Tuning a nanobody against a bacterial transporter

The target is a bacterial protein annotated as a transporter, possibly just one domain of it. The site spans one face of a helix, a neighboring strand and the loop between them.

Target sequence: MDNSVYKFIEVAGFSEKSWEEAAKVAVTTVDKSIRDMRVAEVLTMDMRLEDNRIIGYRVKLKVSFKIE

Starting nanobody (VHH): QVQLVESGGGLVQAGGSLRLSCAASGRPFVLLMSGWFRQAPGKEREIVGAIISVLGKTYYADSVRGRVTISRDYAQNTVYLQMNSLKPEDTAVYYCAASSTINKGELDDESRYSYWGQGTQVTVSS

Here is the predicted structure of the unmutated complex.
Amino acid sequence: MDNSVYKFIEVAGFSEKSWEEAAKVAVTTVDKSIRDMRVAEVLTMDMRLEDNRIIGYRVKLKVSFKIE
Amino acid sequence: QVQLVESGGGLVQAGGSLRLSCAASGRPFVLLMSGWFRQAPGKEREIVGAIISVLGKTYYADSVRGRVTISRDYAQNTVYLQMNSLKPEDTAVYYCAASSTINKGELDDESRYSYWGQGTQVTVSS
């Protein structure tokens, strides 16, 4: 494989349980939908608050994959 | 900042077993990839194995394949290396490493791991 083209996308996962579950949802969904996912990088983590309570966790990821 | 701490190293006789632990702590973080490396005296550090925990995929170096297992306990935020049928050539300092980035084709590349423990000594006697 001498020449290749890669596409980069940003996705966000969300979970009421944890940041790890949010990342898992995002990575597994992309991995199922995208052939040859190569890199997944955590960019940011944040949480949704309501009345000073954590109601959700969000992880934003940059994902790269090969275009064929 | 994420801190990794290895434990479970020590002296063991050839043919024995040992389980190493790597506990992650510190500020909120997500680790997508974890690995175990080792460095014997006078040699370059080498991969033992790695896990892409969110995908449940593992990789093992040929020199240890069939004798080691990597697993993760999400509740305790800990990665384990179970080593069986130990040989004197397994004597080394063992390091755990982790990253918030998955690089599928480069699991054995040390530069892809952002966080490293200080190492734990494993000594296998004849």
């Amino acid at each position: 494989m001498d020449n290749s083209v890669y596409k980069f996308i940003e996705v966000a996962g969300f979970s009421e349980k944890s940041w790890e579950e949010a990342a898992k949802v995002a990575v597994t969904t992309v991995d199922k939908s995208i052939r040859d996912m190569r890199v997944a990088e955590v960019l940011t983590m944040d949480m949704r608050l309501e009345d000073n309570r954590i109601i959700g966790y969000r992880v934003k990821l940059k994902v790269s994959f090969k275009i064929e | 900042q994420v801190q990794l701490v290895e434990s479970g190293g020590g002296l063991v006789q050839a043919g024995g077993s040992l389980r190493l632990s790597c506990a992650a702590s510190g500020r909120p973080f997500v680790l997508l990839m974890s690995g175990w490396f080792r460095q014997a005296p006078g040699k370059e550090r080498e991969i033992v194995g790695a896990i892409i925990s969110v995908l449940g995929k593992t990789y093992y170096a040929d020199s240890v394949r069939g004798r080691v297992t990597i697993s993760r306990d999400y509740a305790q935020n800990t990665v384990y290396l179970q080593m069986n049928s130990l040989k004197p050539e397994d004597t080394a300092v063992y390091y755990c490493a982790a990253s918030s980035t998955i690089n599928k084709g480069e699991l054995d590349d040390e530069s892809r791991y952002s966080y490293w423990g200080q190492g734990t000594q494993v000594t296998v006697s004849s």

Numbering runs sequentially along each chain and follows no antibody scheme. Every structure here is a model, and every outcome is computed from those models rather than measured.

At the start, the nanobody's CDR1 covers a hydrophobic patch around target W19 and V42, CDR2 leans on the helix, and CDR3 makes backbone hydrogen bonds with target R38, A40 and V42. All substitutions are in the nanobody, and each round is built on and compared with the best design so far.

Round 1 combines F29I in CDR1 with I102F in CDR3. F29 only grazes target M45, while I102 rests on target A40 and pairs with its backbone. This variant is predicted to bind worse and is dropped. It has no reliable modelled position on the target, so contacts cannot explain why.

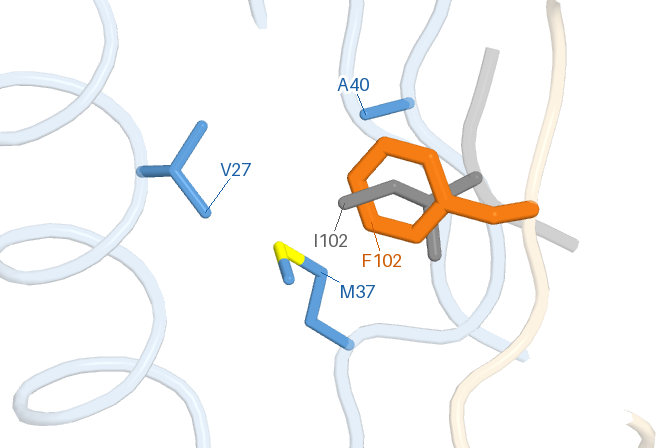
I102F near target V27, M37 and A40, with the old side chain gray, the new one orange and target residues blue. In every panel, a dashed line is a polar contact in that particular model; the description keeps to bonds found in a majority of the models.

Round 2 tries I102F alone, at that same contact with target A40. Binding probably improves, and the substitution is kept. F102 retains the backbone bond and reaches target V27, so the larger ring plausibly fills space between strand and helix. This also points to F29I as the liability in round 1.

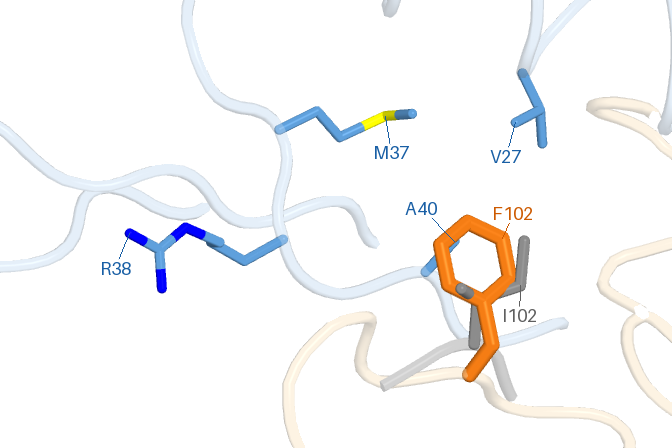
I102F with target V27, M37, R38 and A40.

Round 3 makes T101V and N103D in CDR3, where the old residues touch target E41 and V39 respectively. The predicted verdict is neutral, and neither is kept. Both contacts survive, and D103 adds a salt bridge to target R38. An exposed charge pair may barely repay the cost of shedding water, or the substitutions may offset each other.

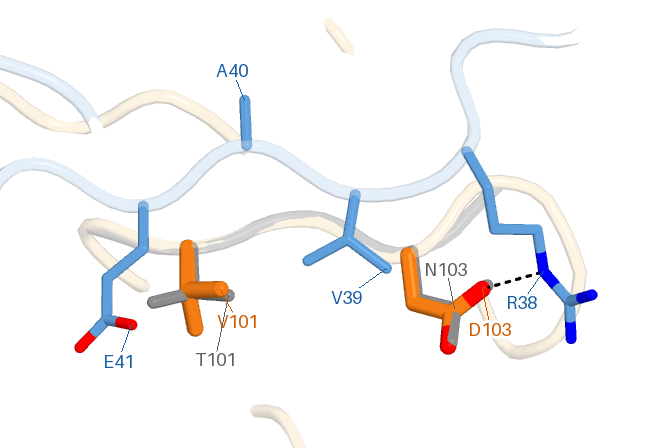
T101V and N103D along target R38, V39, A40 and E41.

Round 4 puts P28M and F29Q into CDR1. P28 lies against target W19, and F29 brushes target M45. With this pair, predicted binding stays where it was, so the design is unchanged. M28 still covers target W19, Q29 makes only glancing contacts, and framework Y74 leaves target E20. This edge of the interface seems to tolerate some variation.

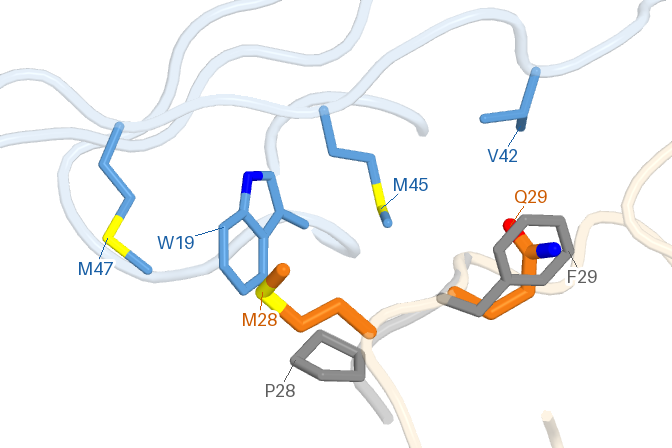
P28M and F29Q near target W19, V42, M45 and M47.

Round 5 brings N103D, G105Y and E106R into CDR3. N103 touches target V39, and the other two have no steady partner. Predicted affinity rises, and all three carry forward. D103 forms a salt bridge with target R38, while Y105 lies against target D36 and R38 and hydrogen bonds to the aspartate. Nanobody K104 switches its salt bridge from target D31 to D36. The added tyrosine surface is a plausible contributor, especially as R106 sits near the like charge of target R38, but no substitution is isolated here.

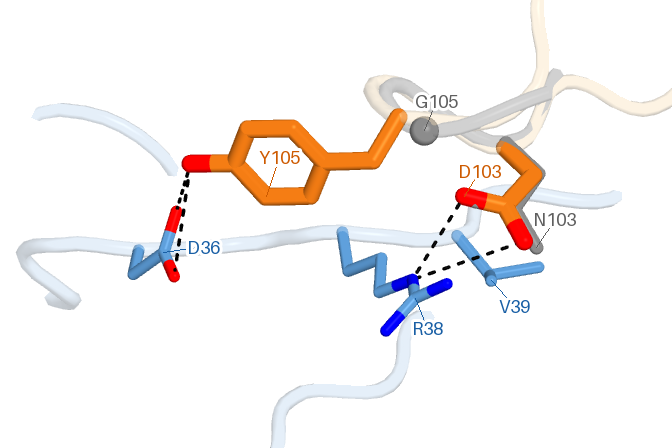
N103D and G105Y with target D36, R38 and V39.

Round 6 tests L32R in CDR1 with F102R. L32 sits on target A40 and V42, and F102 on target V27 and A40. The interface is predicted to bind far worse, and the pair is discarded. No dependable bound arrangement emerges. The likely trouble is forcing two long, charged side chains onto a hydrophobic surface that cannot replace their hydration.

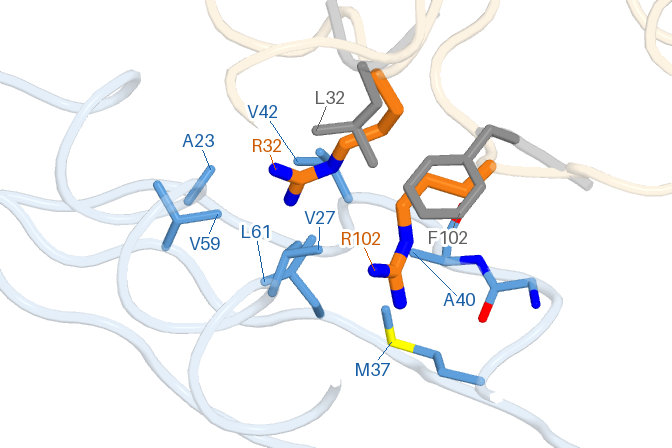
F102R and L32R laid onto the earlier design's pose, near target residues including V27, A40, V42 and L61.

Round 7 is Y105L, replacing the ring that contacts target D36 and R38. Binding probably persists unchanged, and tyrosine stays. Leucine keeps the contact with target R38 but loses D36, and nanobody K104 returns to target D31. The tyrosine's hydrogen bond therefore looks dispensable, perhaps because the lysine's rearrangement compensates.

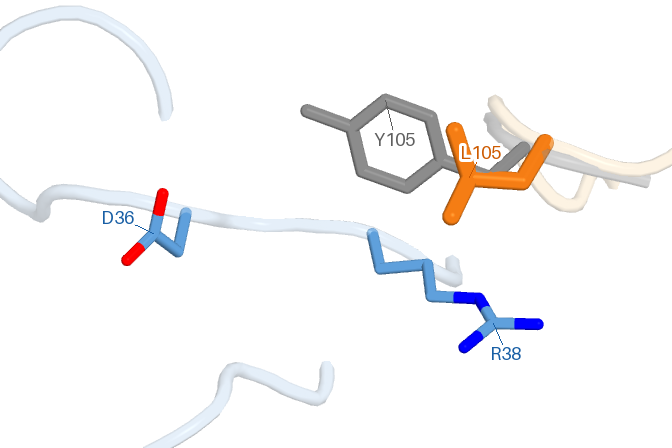
Y105L beside target D36 and R38.

Round 8 makes S100Y in CDR3, where serine touches target V42 and pairs with its backbone. The computed verdict is neutral, so it is not adopted. Y100 preserves both interactions and also reaches target E41. A backbone bond needs no particular side chain, which may explain the tolerance.

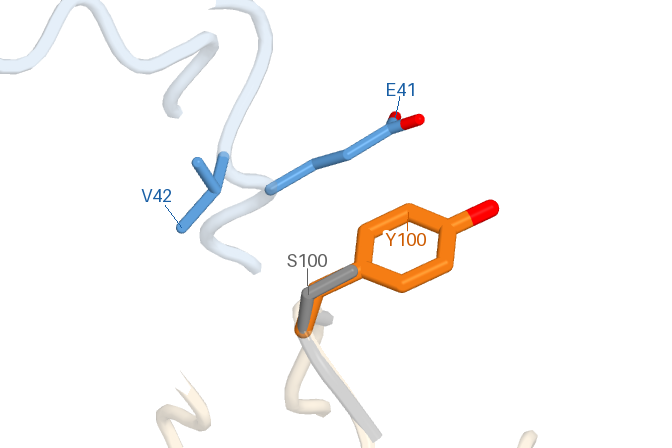
S100Y beside target E41 and V42.

Round 9 tries S100V on the same serine opposite target V42. Here predicted binding stays where it was, and serine remains. Valine holds the same contacts, and additions elsewhere, including nanobody F102 against target V39, bring no clear benefit. A strand-favoring side chain is apparently not enough by itself.

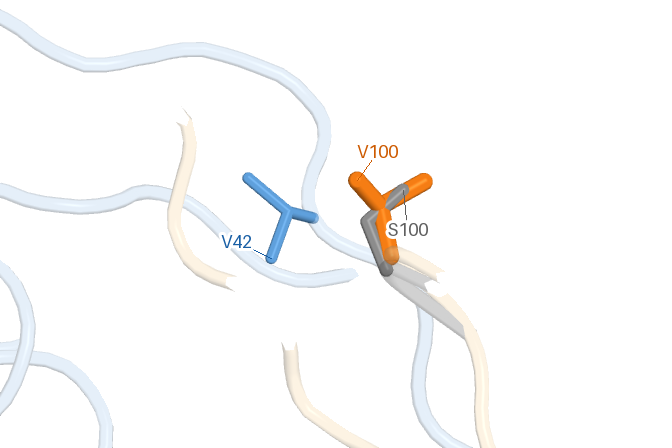
S100V opposite target V42.

Round 10 pairs D103Y with Y105R. D103 touches target V39 and forms a salt bridge with R38, while Y105 contacts target D36 and R38. Predicted affinity falls, and both are dropped. Y103 keeps only target V39, and R105 places a positive charge near target R38. Trading attraction for repulsion around that arginine is a reasonable explanation.

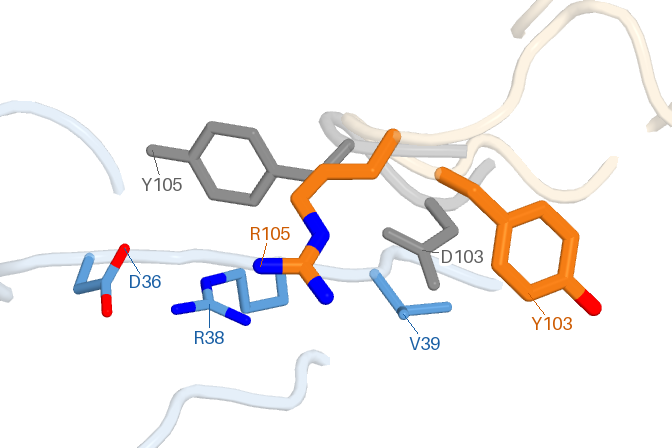
D103Y and Y105R with target D36, R38 and V39.

Round 11 combines L32G with V54D in CDR2. L32 covers target A40 and V42, and V54 rests on K24 and V27 of the target helix. This variant is predicted to bind far worse and is discarded. It cannot be placed on the target with confidence. Glycine presumably leaves a hydrophobic gap, while aspartate brings charge against target V27, and either could be costly.

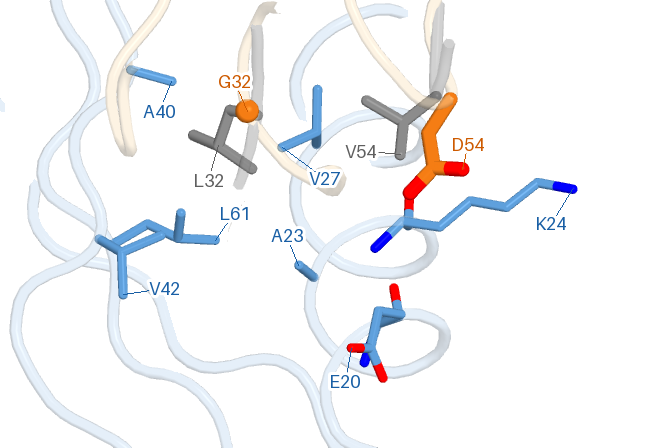
V54D and L32G laid onto the earlier design's pose, near target residues including K24, V27, A40 and V42.

Round 12 makes S100T and L107M in CDR3. S100 pairs with target V42, whereas L107 has no lasting target contact. Binding probably improves, and both join the best design so far. T100 keeps serine's contacts, M107 still has no steady partner, and nanobody F102 picks up target V39. That also happens in round 9 without a gain, so the contacts leave this result unexplained.

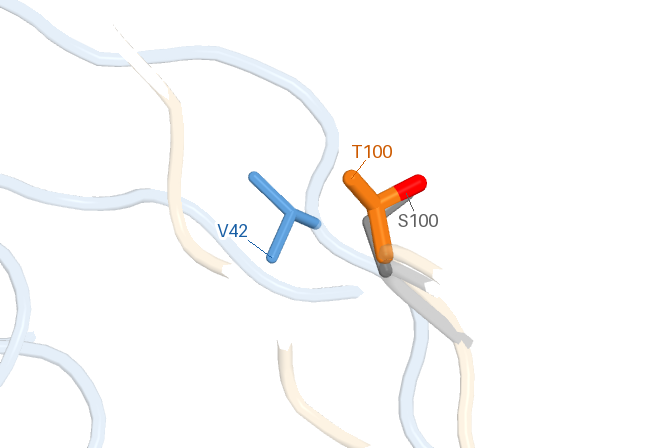
S100T opposite target V42.

Round 13 tests L55F in CDR2 with Y105F. L55 lies on target V27 and D31, and Y105 on target D36 and R38. The predicted verdict is a loss, so neither is kept. F55 additionally reaches target T28 and M37, while F105 loses target D36. Since Y105L gives up that contact without a penalty, crowding at 55 is a possible cause, though the pair cannot be separated.

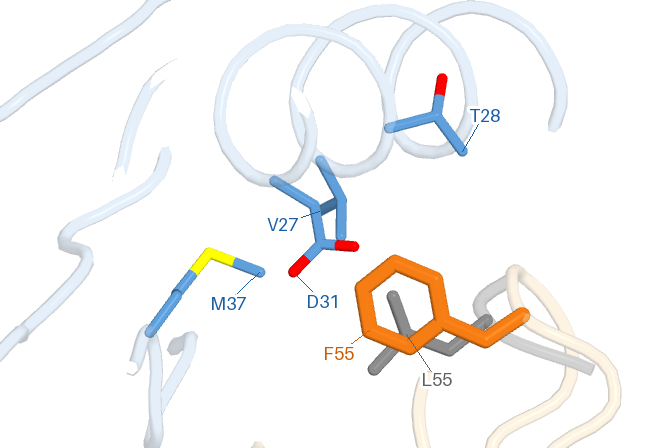
L55F with target V27, T28, D31 and M37.

Round 14 makes F102Y, Y105K and R106K. F102 spans target V27 and R38 through A40, Y105 contacts target D36 and R38, and R106 skims that arginine. With these three, predicted binding gets worse, and they are dropped. Y102 holds the strand but loses target V27, K105 touches only target R38, and K106 remains peripheral. A hydroxyl in a hydrophobic spot and a lysine beside an arginine could both contribute.

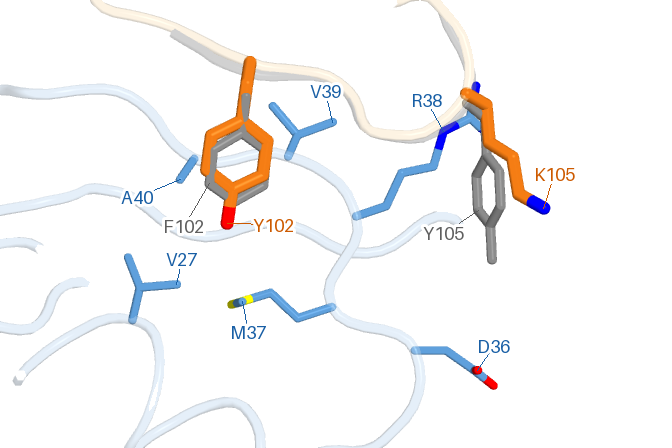
F102Y and Y105K with target V27 and D36 through A40.

Round 15 combines F29V and V54T. F29 lightly brushes target E20 and M45, while V54 sits on target K24 and V27. Predicted affinity rises, and both carry forward. The new residues have the same partners, so the contacts offer no clear reason. Threonine might suit a partly exposed helix surface by keeping valine's shape while adding polarity.

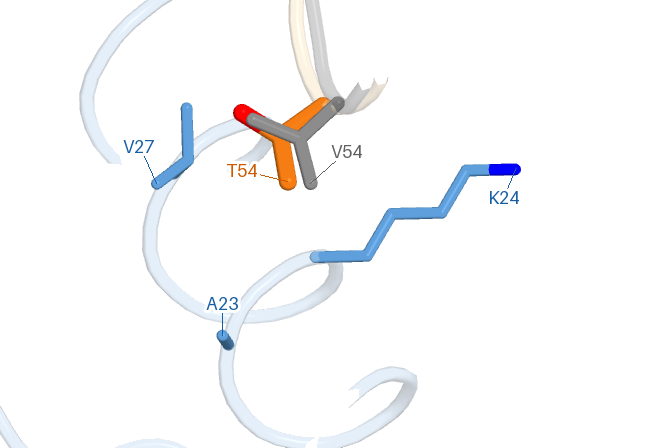
V54T against target A23, K24 and V27.

Round 16 tries T100S with Y105W. T100 pairs with target V42, and Y105 engages target D36 and R38. The modelled interface binds worse, so both are rejected. S100 keeps the same contacts, but W105 touches only target R38, and nanobody K104 loses its salt bridge to target D36. Unlike in round 7, no replacement bridge appears, which may matter, as may the loss of threonine.

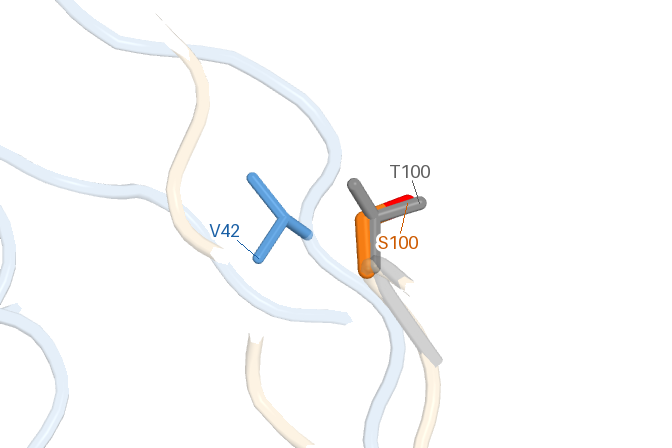
T100S opposite target V42.

Round 17 makes V29S and D103L. V29 grazes target E20 and M45, and in the current model D103 touches only target V39. Binding probably deteriorates, and the pair is dropped. S29 still skims target M45 and L103 retains target V39, but nanobody F102 loses target R38 and nanobody K104 loses its hydrogen bond to the target M37 backbone. The cost may lie in how the neighboring CDR3 residues are seated.

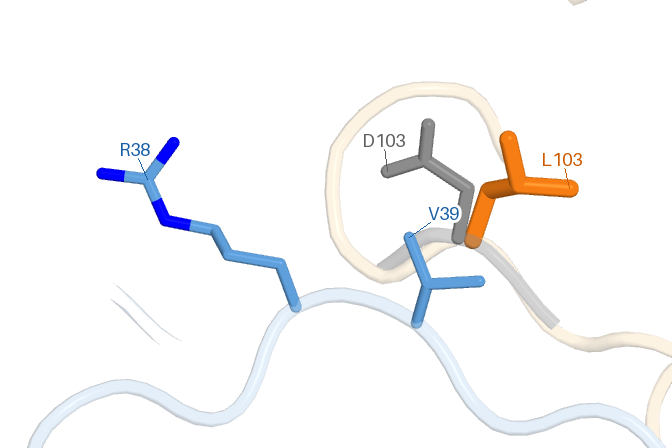
D103L beside target R38 and V39.

Round 18 puts V30I and L32I into CDR1. V30 contacts target W19, V42 and M45, and L32 contacts target A40 through V42. The computed verdict is a loss, and neither is kept. I30 adds target V59, but I32 retains only target V42, against which nanobody T100 no longer packs. Isoleucine branches closer to the backbone than leucine, so shape probably matters here as well as hydrophobicity.

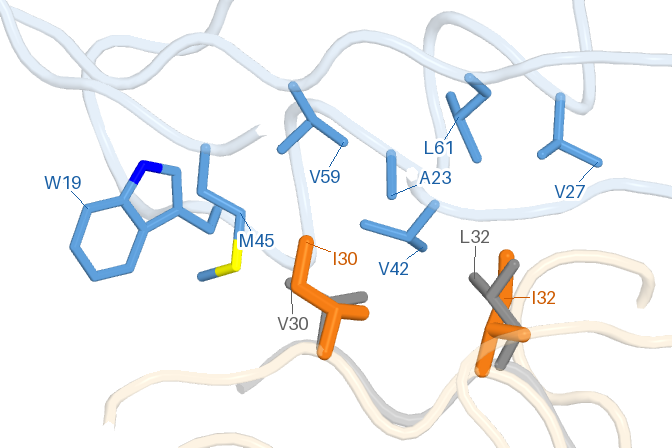
V30I and L32I among target residues including W19, V42, M45 and V59.

The best design overall comes from round 15 and carries F29V, V54T, S100T, I102F, N103D, G105Y, E106R and L107M. It is predicted to bind far better than the start, with a confidently modelled interface.

Final sequence: QVQLVESGGGLVQAGGSLRLSCAASGRPVVLLMSGWFRQAPGKEREIVGAIISTLGKTYYADSVRGRVTISRDYAQNTVYLQMNSLKPEDTAVYYCAASTTFDKYRMDDESRYSYWGQGTQVTVSS

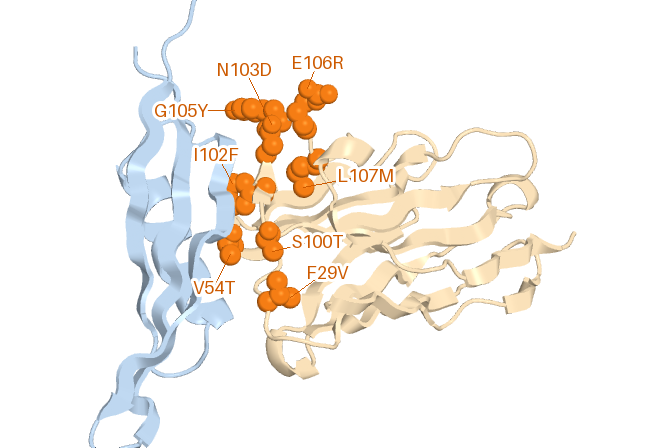
The whole final complex, with the target pale blue, the nanobody pale orange and side chains that differ from the start as orange spheres.

For this target, the predictions favor a CDR3 that runs along the exposed strand, with nanobody positions 100, 102 and 104 bonding backbone to backbone with target V42, A40 and R38. Beside that they favor well-fitted hydrophobic side chains: V30 against target W19, V42 and M45, L32 over target A40 and V42, and F102 reaching target V27. That phenylalanine is the only gain traced to a single substitution. On the helix, the preferred design uses a small, uncharged residue at 54 and leucine at 55.

Around target D36 and R38, the favored nanobody combination is D103, K104 and Y105, although leucine does about as well at 105. Position 100 accepts several side chains, with threonine in the best design. Position 29 deserves care despite its faint contacts, since isoleucine there appears harmful while valine is part of a gain.

The largest predicted losses come from pairs that put charge into the hydrophobic center or onto the helix contact while removing L32. The predictions also discourage, though only in combinations, a positive residue at 105, a large nonpolar or aromatic one at 103, tyrosine at 102, phenylalanine at 55 and isoleucine at 30 and 32. Several of those variants add contacts, so check that a new one preserves the fit around it.